A nanobody against a bacterial (p)ppGpp synthetase/hydrolase

The surface this nanobody covers consists of one face of a helix, the loop leading into it, and the edge of a neighboring strand. It belongs to the bifunctional (p)ppGpp synthetase/guanosine-3',5'-bis(diphosphate) 3'-pyrophosphohydrolase of Betaproteobacteria. All structures and binding outcomes here are in silico predictions, not measurements.

Target sequence: MRERQSERLITADWGRPRDEVFPVDVVVESMDRQGLLRDISEVFSREKINVTAVNTLSKNLQARMAFTLEVHGLDELKRTLALVRDVPGVLSASRR

Starting nanobody: EVQLVESGGGLVQAGGSLRLSCVASGITFDLYYAAWYRQPPGNERDWVATILGSATDYADSVKGRFTVSRDNAKNTLYLQMNSLEPEDTATYYCWDIRRRIWGQGTLVTVSS

Co-folded model of the target and the binder:
Amino acid sequence: MRERQSERLITADWGRPRDEVFPVDVVVESMDRQGLLRDISEVFSREKINVTAVNTLSKNLQARMAFTLEVHGLDELKRTLALVRDVPGVLSASRR
Amino acid sequence: EVQLVESGGGLVQAGGSLRLSCVASGITFDLYYAAWYRQPPGNERDWVATILGSATDYADSVKGRFTVSRDNAKNTLYLQMNSLEPEDTATYYCWDIRRRIWGQGTLVTVSS
Repeated sequence: MRERQSERLITADWGRPRDEVFPVDVVVESMDRQGLLRDISEVFSREKINVTAVNTLSKNLQARMAFTLEVHGLDELKRTLALVRDVPGVLSASRR
Repeated sequence: EVQLVESGGGLVQAGGSLRLSCVASGITFDLYYAAWYRQPPGNERDWVATILGSATDYADSVKGRFTVSRDNAKNTLYLQMNSLEPEDTATYYCWDIRRRIWGQGTLVTVSS
């Protein structure tokens, strides 16, 4: 009946890895449609990703938007980008 | 504790203008992630507008007539509604995207 002390220390105390976020710039390209920003923001909201900046890069037949996301690590970033790519009308989502 | 309170609703004649406010408490934003929805009488809640930092998105039915904006110093979201039509009659709600919290709603009635 022993809890692993080191595992709890690793998850809670390893150099502040779980409490620290780092900013990552991503670019999303999509068809220009109503509700696109709503649908992308729903992904960020459900994944509990904080967005600190949003810039519209271009808006023609295609929308290009840059987001600054605060993520805890690469796995969270990859999962979030995969979910964004699944939003109807999104053509690509990638790290800048 | 985060609360959202809408205000500024009321009775207005068609063609008129109205400005709704949504005040957030218990949070501080440098960048506010929010949306406006509306629920017409007897209908489901419909999306109106989204603001995410400097980016905005509007339902086609309100584009060009409604403008969402924010005053970070006052922690307040606005919806400027111009050229109002009877079909704009609804209870208007603000939505905090990040915290997933609804406001209480403010009734807008547009008479012909």

Residues are numbered sequentially along each chain, not by an antibody scheme. Mutations are always in the nanobody, and each trial is made from, and compared with, the best design so far.

Trial 1. What does R100S do in CDR3?

Prediction: Computed binding goes down sharply. Arg100 forms a salt bridge with target Glu42 and a hydrogen bond with Ser45, despite the like charge of Arg46 nearby. The variant has no reliable docked structure, probably because serine is too short and lacks the charge to pair with Glu42.

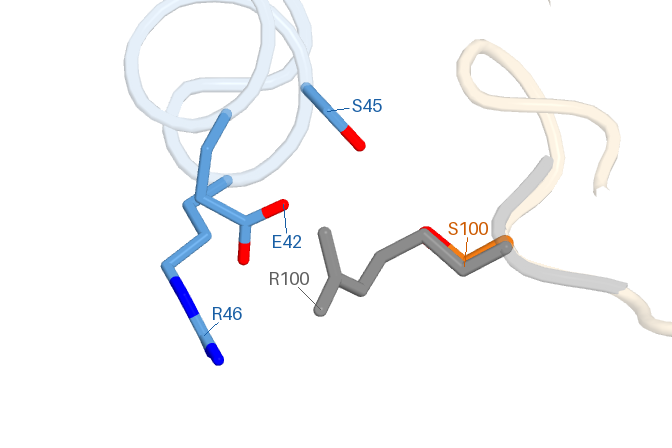
R100S beside target Glu42, Ser45 and Arg46, with the old side chain gray, the new one orange and target residues blue. Dashes in these pictures mark polar contacts in a single prediction; the text goes by what most predictions agree on, which may be fewer bonds.

Trial 2. How does Y33S+Y58E+R100K fare?

Prediction: It ranks far lower. Tyr33 in CDR1 hydrogen-bonds to the backbone of target Val51 and Thr52, while Tyr58 in CDR2 only grazes Gln34. Lysine keeps the charge of Arg100 but not its broad hydrogen-bonding tip. No dependable complex emerges, and the three effects cannot be separated.

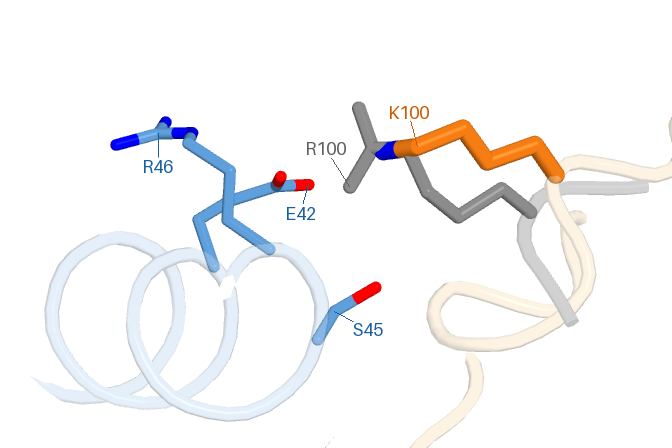
R100K with target Glu42, Ser45 and Arg46.

Trial 3. What follows from L31Y+A55T+R100M?

Prediction: The set is computed to be strongly unfavorable. Leu31 in CDR1 has no stable target contact, and Ala55 in CDR2 rests against target Leu37. Methionine cannot replace the salt bridge of Arg100. That may be why the placement becomes uncertain, though the bulkier residues at 31 and 55 could contribute.

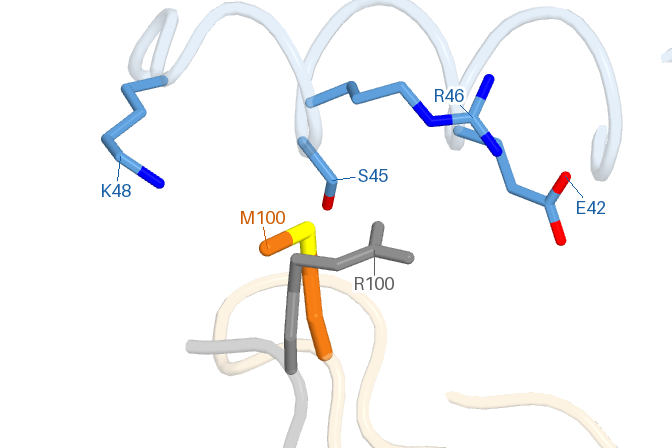
R100M with target Glu42, Ser45, Arg46 and Lys48.

Trial 4. What is the effect of L31A?

Prediction: It is predicted to be beneficial. Neither leucine nor alanine touches the target consistently, so direct contacts do not explain the gain. The smaller side chain may let CDR1 settle differently. L31A is carried forward.

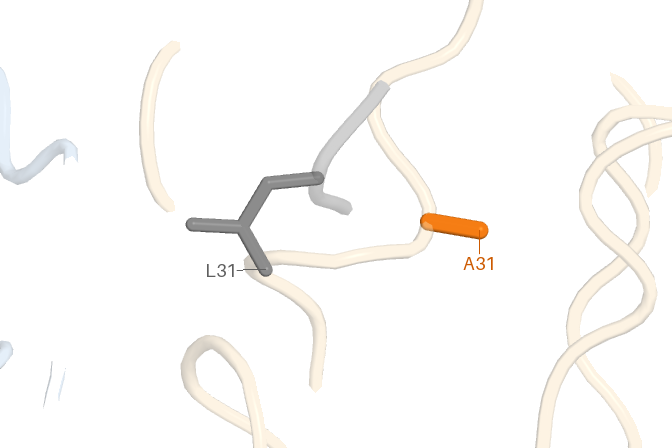
L31A, with no target residue near enough to be drawn.

Trial 5. Where does Y33H+T50G+D57E rank?

Prediction: It ranks much lower. Tyr33 lies against target Val51 and bonds to its backbone. In CDR2, Thr50 contacts target Leu37 and Arg38, and Asp57 hydrogen-bonds to the backbone of Gly35, Leu36 and Leu37. The mutations shrink a ring, remove a side chain and lengthen an acid. The variant does not dock convincingly, and no single mutation can be blamed.

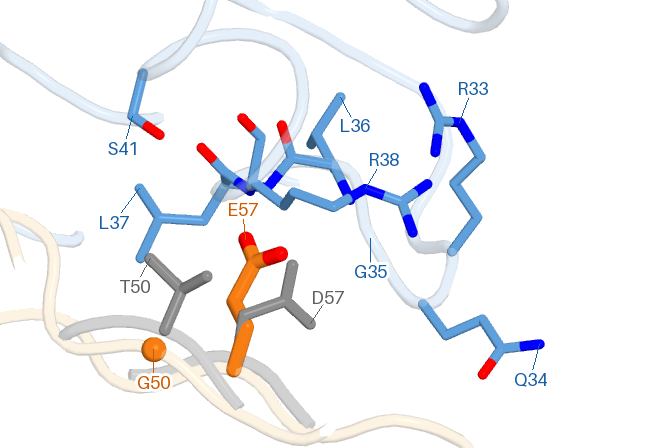
D57E and T50G near target Gly35, Leu36, Leu37, Arg38 and Ser41.

Trial 6. What happens with D57Y+I97P+R98A?

Prediction: The combination is predicted to be highly deleterious. Tyrosine replaces the acid that bonds to target Gly35 through Leu37. In CDR3, Ile97 sits against target Ser41 and bonds to Ser45 through its backbone, which proline would constrain and strip of its amide hydrogen. Arg98 now only brushes target Asn50. The loss of a credible complex could have several causes.

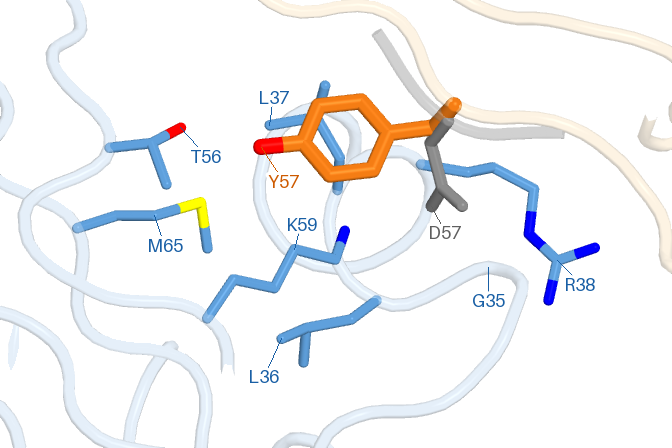
D57Y with target Gly35, Leu36, Leu37 and Arg38.

Trial 7. How does R100L compare?

Prediction: Computed binding falls steeply. In the best design so far, Arg100 lies against target Arg46 as well as bonding to Glu42 and Ser45. Leucine offers nonpolar bulk but neither polar interaction, and no clear binding mode remains. Together with serine, this suggests that the position needs both reach and charge.

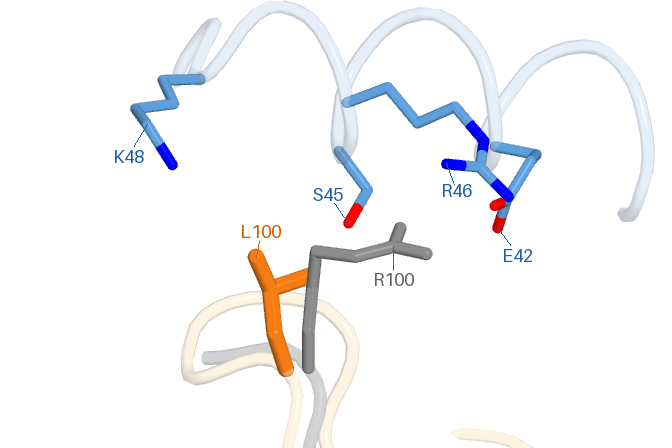
R100L with target Glu42, Ser45, Arg46 and Lys48.

Trial 8. What does D57N do?

Prediction: It is computed to be very unfavorable. Asp57 meets the backbone of target Gly35 through Leu37 at the start of the helix, where exposed amide hydrogens attract a negative charge. Asparagine has almost the same shape but is neutral, and the variant cannot be placed with confidence. The charge therefore seems to matter.

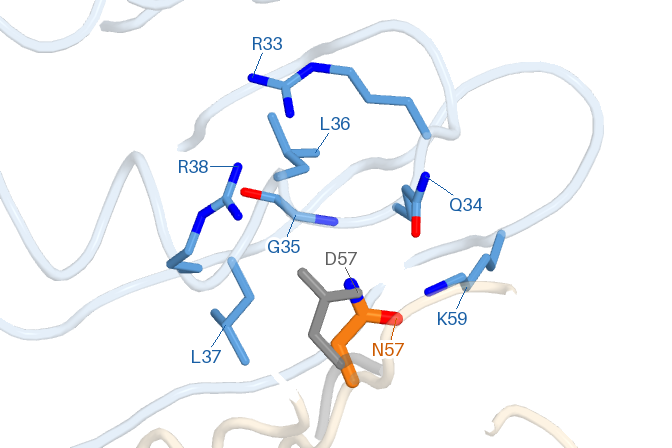
D57N with target Gly35, Leu36, Leu37 and Arg38.

Trial 9. What comes of T50V?

Prediction: The design ranks far lower. Thr50 is in contact with target Leu37 and Arg38, and valine swaps its hydroxyl for a methyl group of similar size, yet no trustworthy complex results. The contacts do not explain so large a drop. The hydroxyl may support the nanobody's own structure.

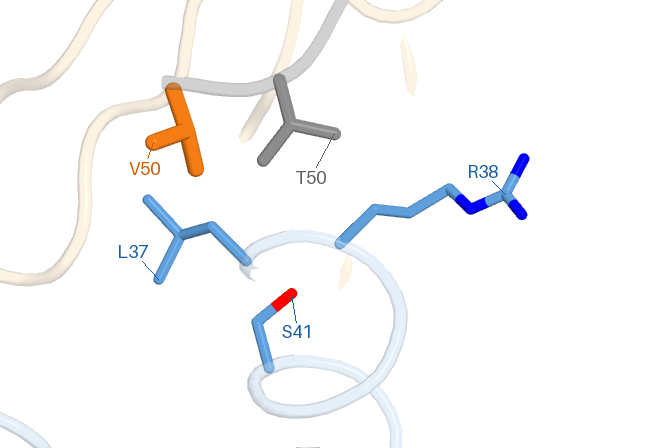
T50V with target Leu37, Arg38 and Ser41.

Trial 10. How does Y33A+D57E+R98E fare?

Prediction: Computed binding goes up. Glu57 keeps the backbone hydrogen bonds to target Gly35, Leu36 and Leu37, adds one to the Arg38 backbone, and gains contact with Leu36. The longer acid may cap the helix more fully. Ala33 gives up the contacts of Tyr33 with target Val51, but the nanobody's Tyr32 now lies against target Thr52 and bonds to the backbone of Thr52 and Ala53. Glu98, like the arginine before it, scarcely reaches target Asn50.

D57E also appears in trial 5 with the opposite outcome, so the credit belongs to the combination. All three mutations are carried forward, joining L31A.

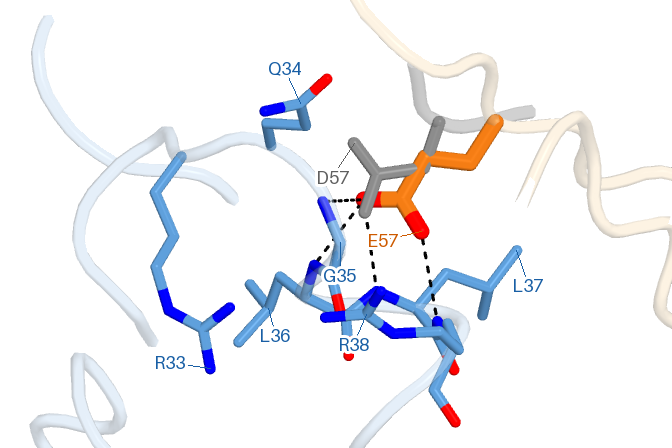
D57E with target Gly35, Leu36, Leu37 and Arg38.

Trial 11. What is the effect of I97T?

Prediction: It is predicted to be deleterious. Ile97 rests on target Ser41, whereas Thr97 touches Glu42 instead, while still hydrogen-bonding to Ser45. The nanobody shifts: its Thr50 gains contact with target Arg38, but Tyr32 loses its hold on Thr52 and Ala53. The larger, nonpolar isoleucine may help seat the nanobody so that it reaches both helix and strand.

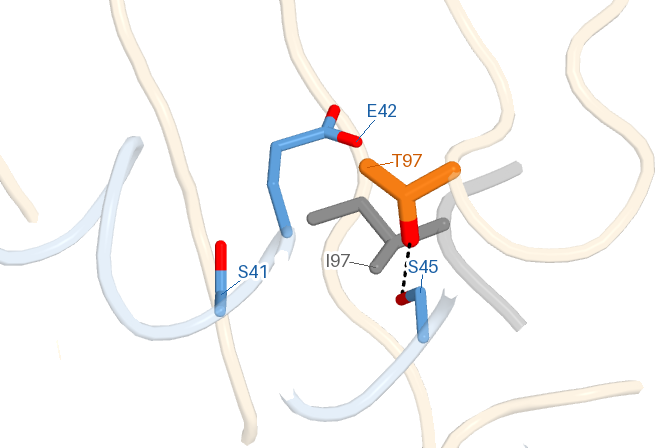
I97T with target Ser41, Glu42 and Ser45.

Trial 12. Where does A33S rank?

Prediction: It ranks much lower. Ala33 makes no lasting contact with the target, yet adding a hydroxyl leaves the docking uncertain. No lost contact at this position accounts for that, so the effect may be indirect, through the shape of CDR1 beside Tyr32.

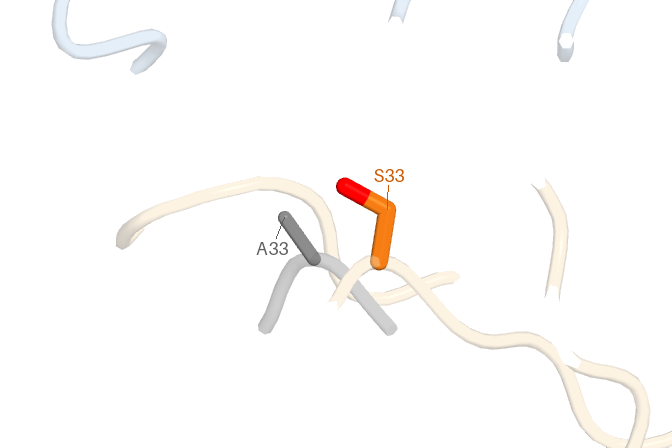
A33S, with no target residue close enough to be drawn.

Trial 13. What happens with E57L?

Prediction: It is computed to be strongly unfavorable. Glu57 bonds to the backbone of target Gly35 through Arg38, and a leucine side chain cannot accept hydrogen bonds. No reliable complex is found. As with D57N, the likely cause is the loss of an acid at the start of the helix.

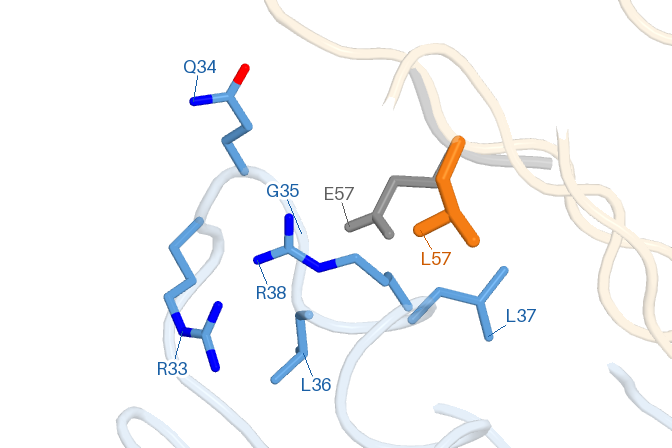
E57L with target Gly35, Leu36, Leu37 and Arg38.

Trial 14. What does Y32W do?

Prediction: Computed binding goes down markedly. Tyr32 lies against target Val51 and Thr52 and hydrogen-bonds to the backbone of Thr52 and Ala53. Trp32 touches Thr52 and Ala53 but makes neither bond. A larger ring apparently cannot make up for the lost polar fit to the strand edge.

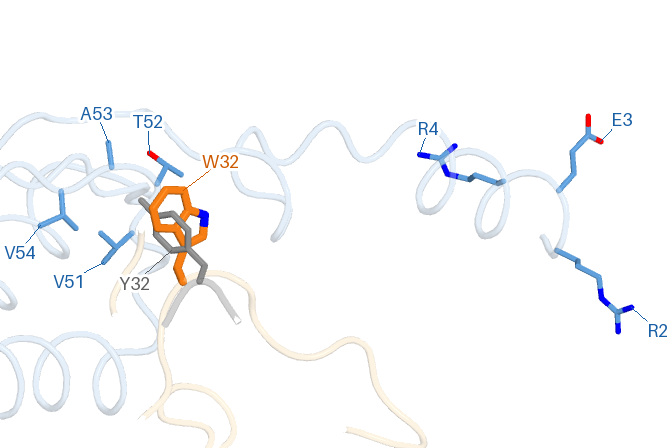
Y32W with target Val51, Thr52, Ala53 and Val54.

Trial 15. What follows from A33S+I97T+E98R?

Prediction: The set is predicted to be highly deleterious. Ser33 just grazes target Ser41. Thr97 keeps the backbone bond to Ser45 but loses the contact isoleucine makes with Ser41, and Arg98 gains a hydrogen bond to Asn50. Elsewhere, Thr50 picks up target Arg38 while Tyr32 loses its bond to Ala53. A33S and I97T are each unfavorable alone, so this says little about E98R itself.

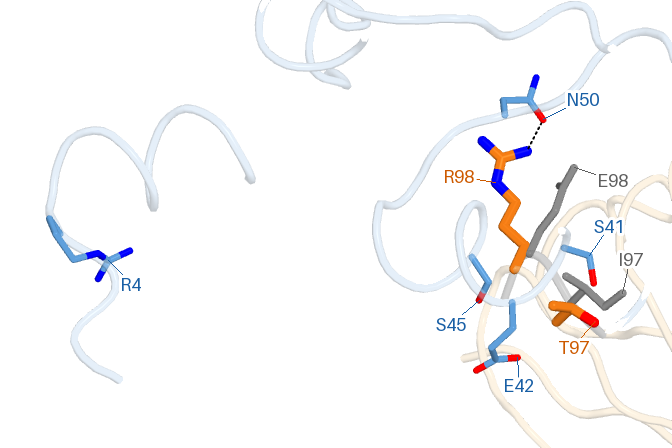
I97T and E98R with target Ser41, Glu42, Ser45 and Asn50.

Trial 16. How does Y32N compare?

Prediction: It ranks far lower. Asn32 only skims target Asn50 and Val51, without the bonds tyrosine makes to Thr52 and Ala53. Thr50 and Ile97 gain contacts along the target helix, but Arg100 loses its bond to Ser45 and its contact with Arg46. Asparagine is polar but probably too short to bond to the strand.

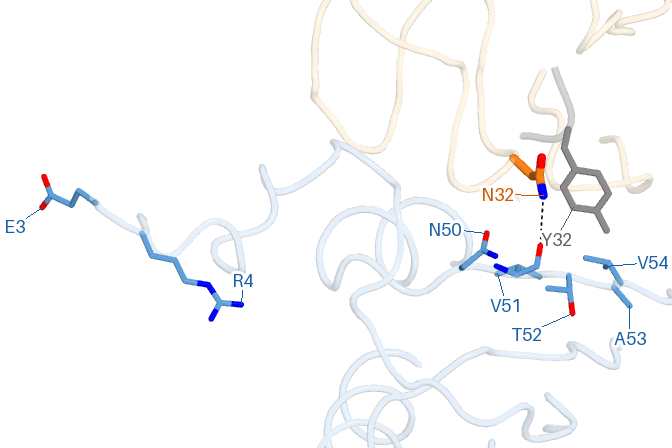
Y32N with target Asn50, Val51, Thr52 and Ala53.

The best design overall is that of trial 10, L31A+Y33A+D57E+R98E. It ranks higher than the starting nanobody, and its interface is predicted with confidence.

Final nanobody: EVQLVESGGGLVQAGGSLRLSCVASGITFDAYAAAWYRQPPGNERDWVATILGSATEYADSVKGRFTVSRDNAKNTLYLQMNSLEPEDTATYYCWDIERRIWGQGTLVTVSS

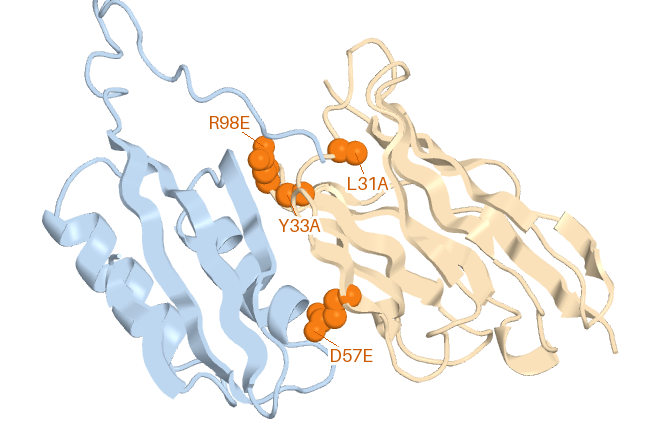
The final complex, with the target pale blue, the nanobody pale orange and the side chains that differ from the start as orange spheres.

Against this target, the predictions favor three polar anchors. Position 57 needs an acid, glutamate in the best design, to meet the backbone of target Gly35 through Arg38. Position 100 favors arginine, paired with target Glu42 and Ser45. Position 32 favors tyrosine, which both lies against the strand edge and bonds to the backbone of target Thr52 and Ala53.

Around these anchors, the predictions favor isoleucine at 97 against target Ser41, threonine at 50 against Leu37, and alanine at 31 and 33, although Y33A is tested only in combination. Other nanobody contacts are never varied: Leu52 covers target Leu37, Val51, Val54 and Phe67, Ser54 bonds to the Val54 backbone, and framework Trp47 and Asp60 meet the loop around Gln34.

The predictions argue against neutral side chains at 57 or 100, and against trading the hydrogen bonds of Tyr32 for a larger ring or a shorter polar group. They also disfavor T50V, A33S and I97T, so a swap that looks conservative should not be assumed harmless on this surface.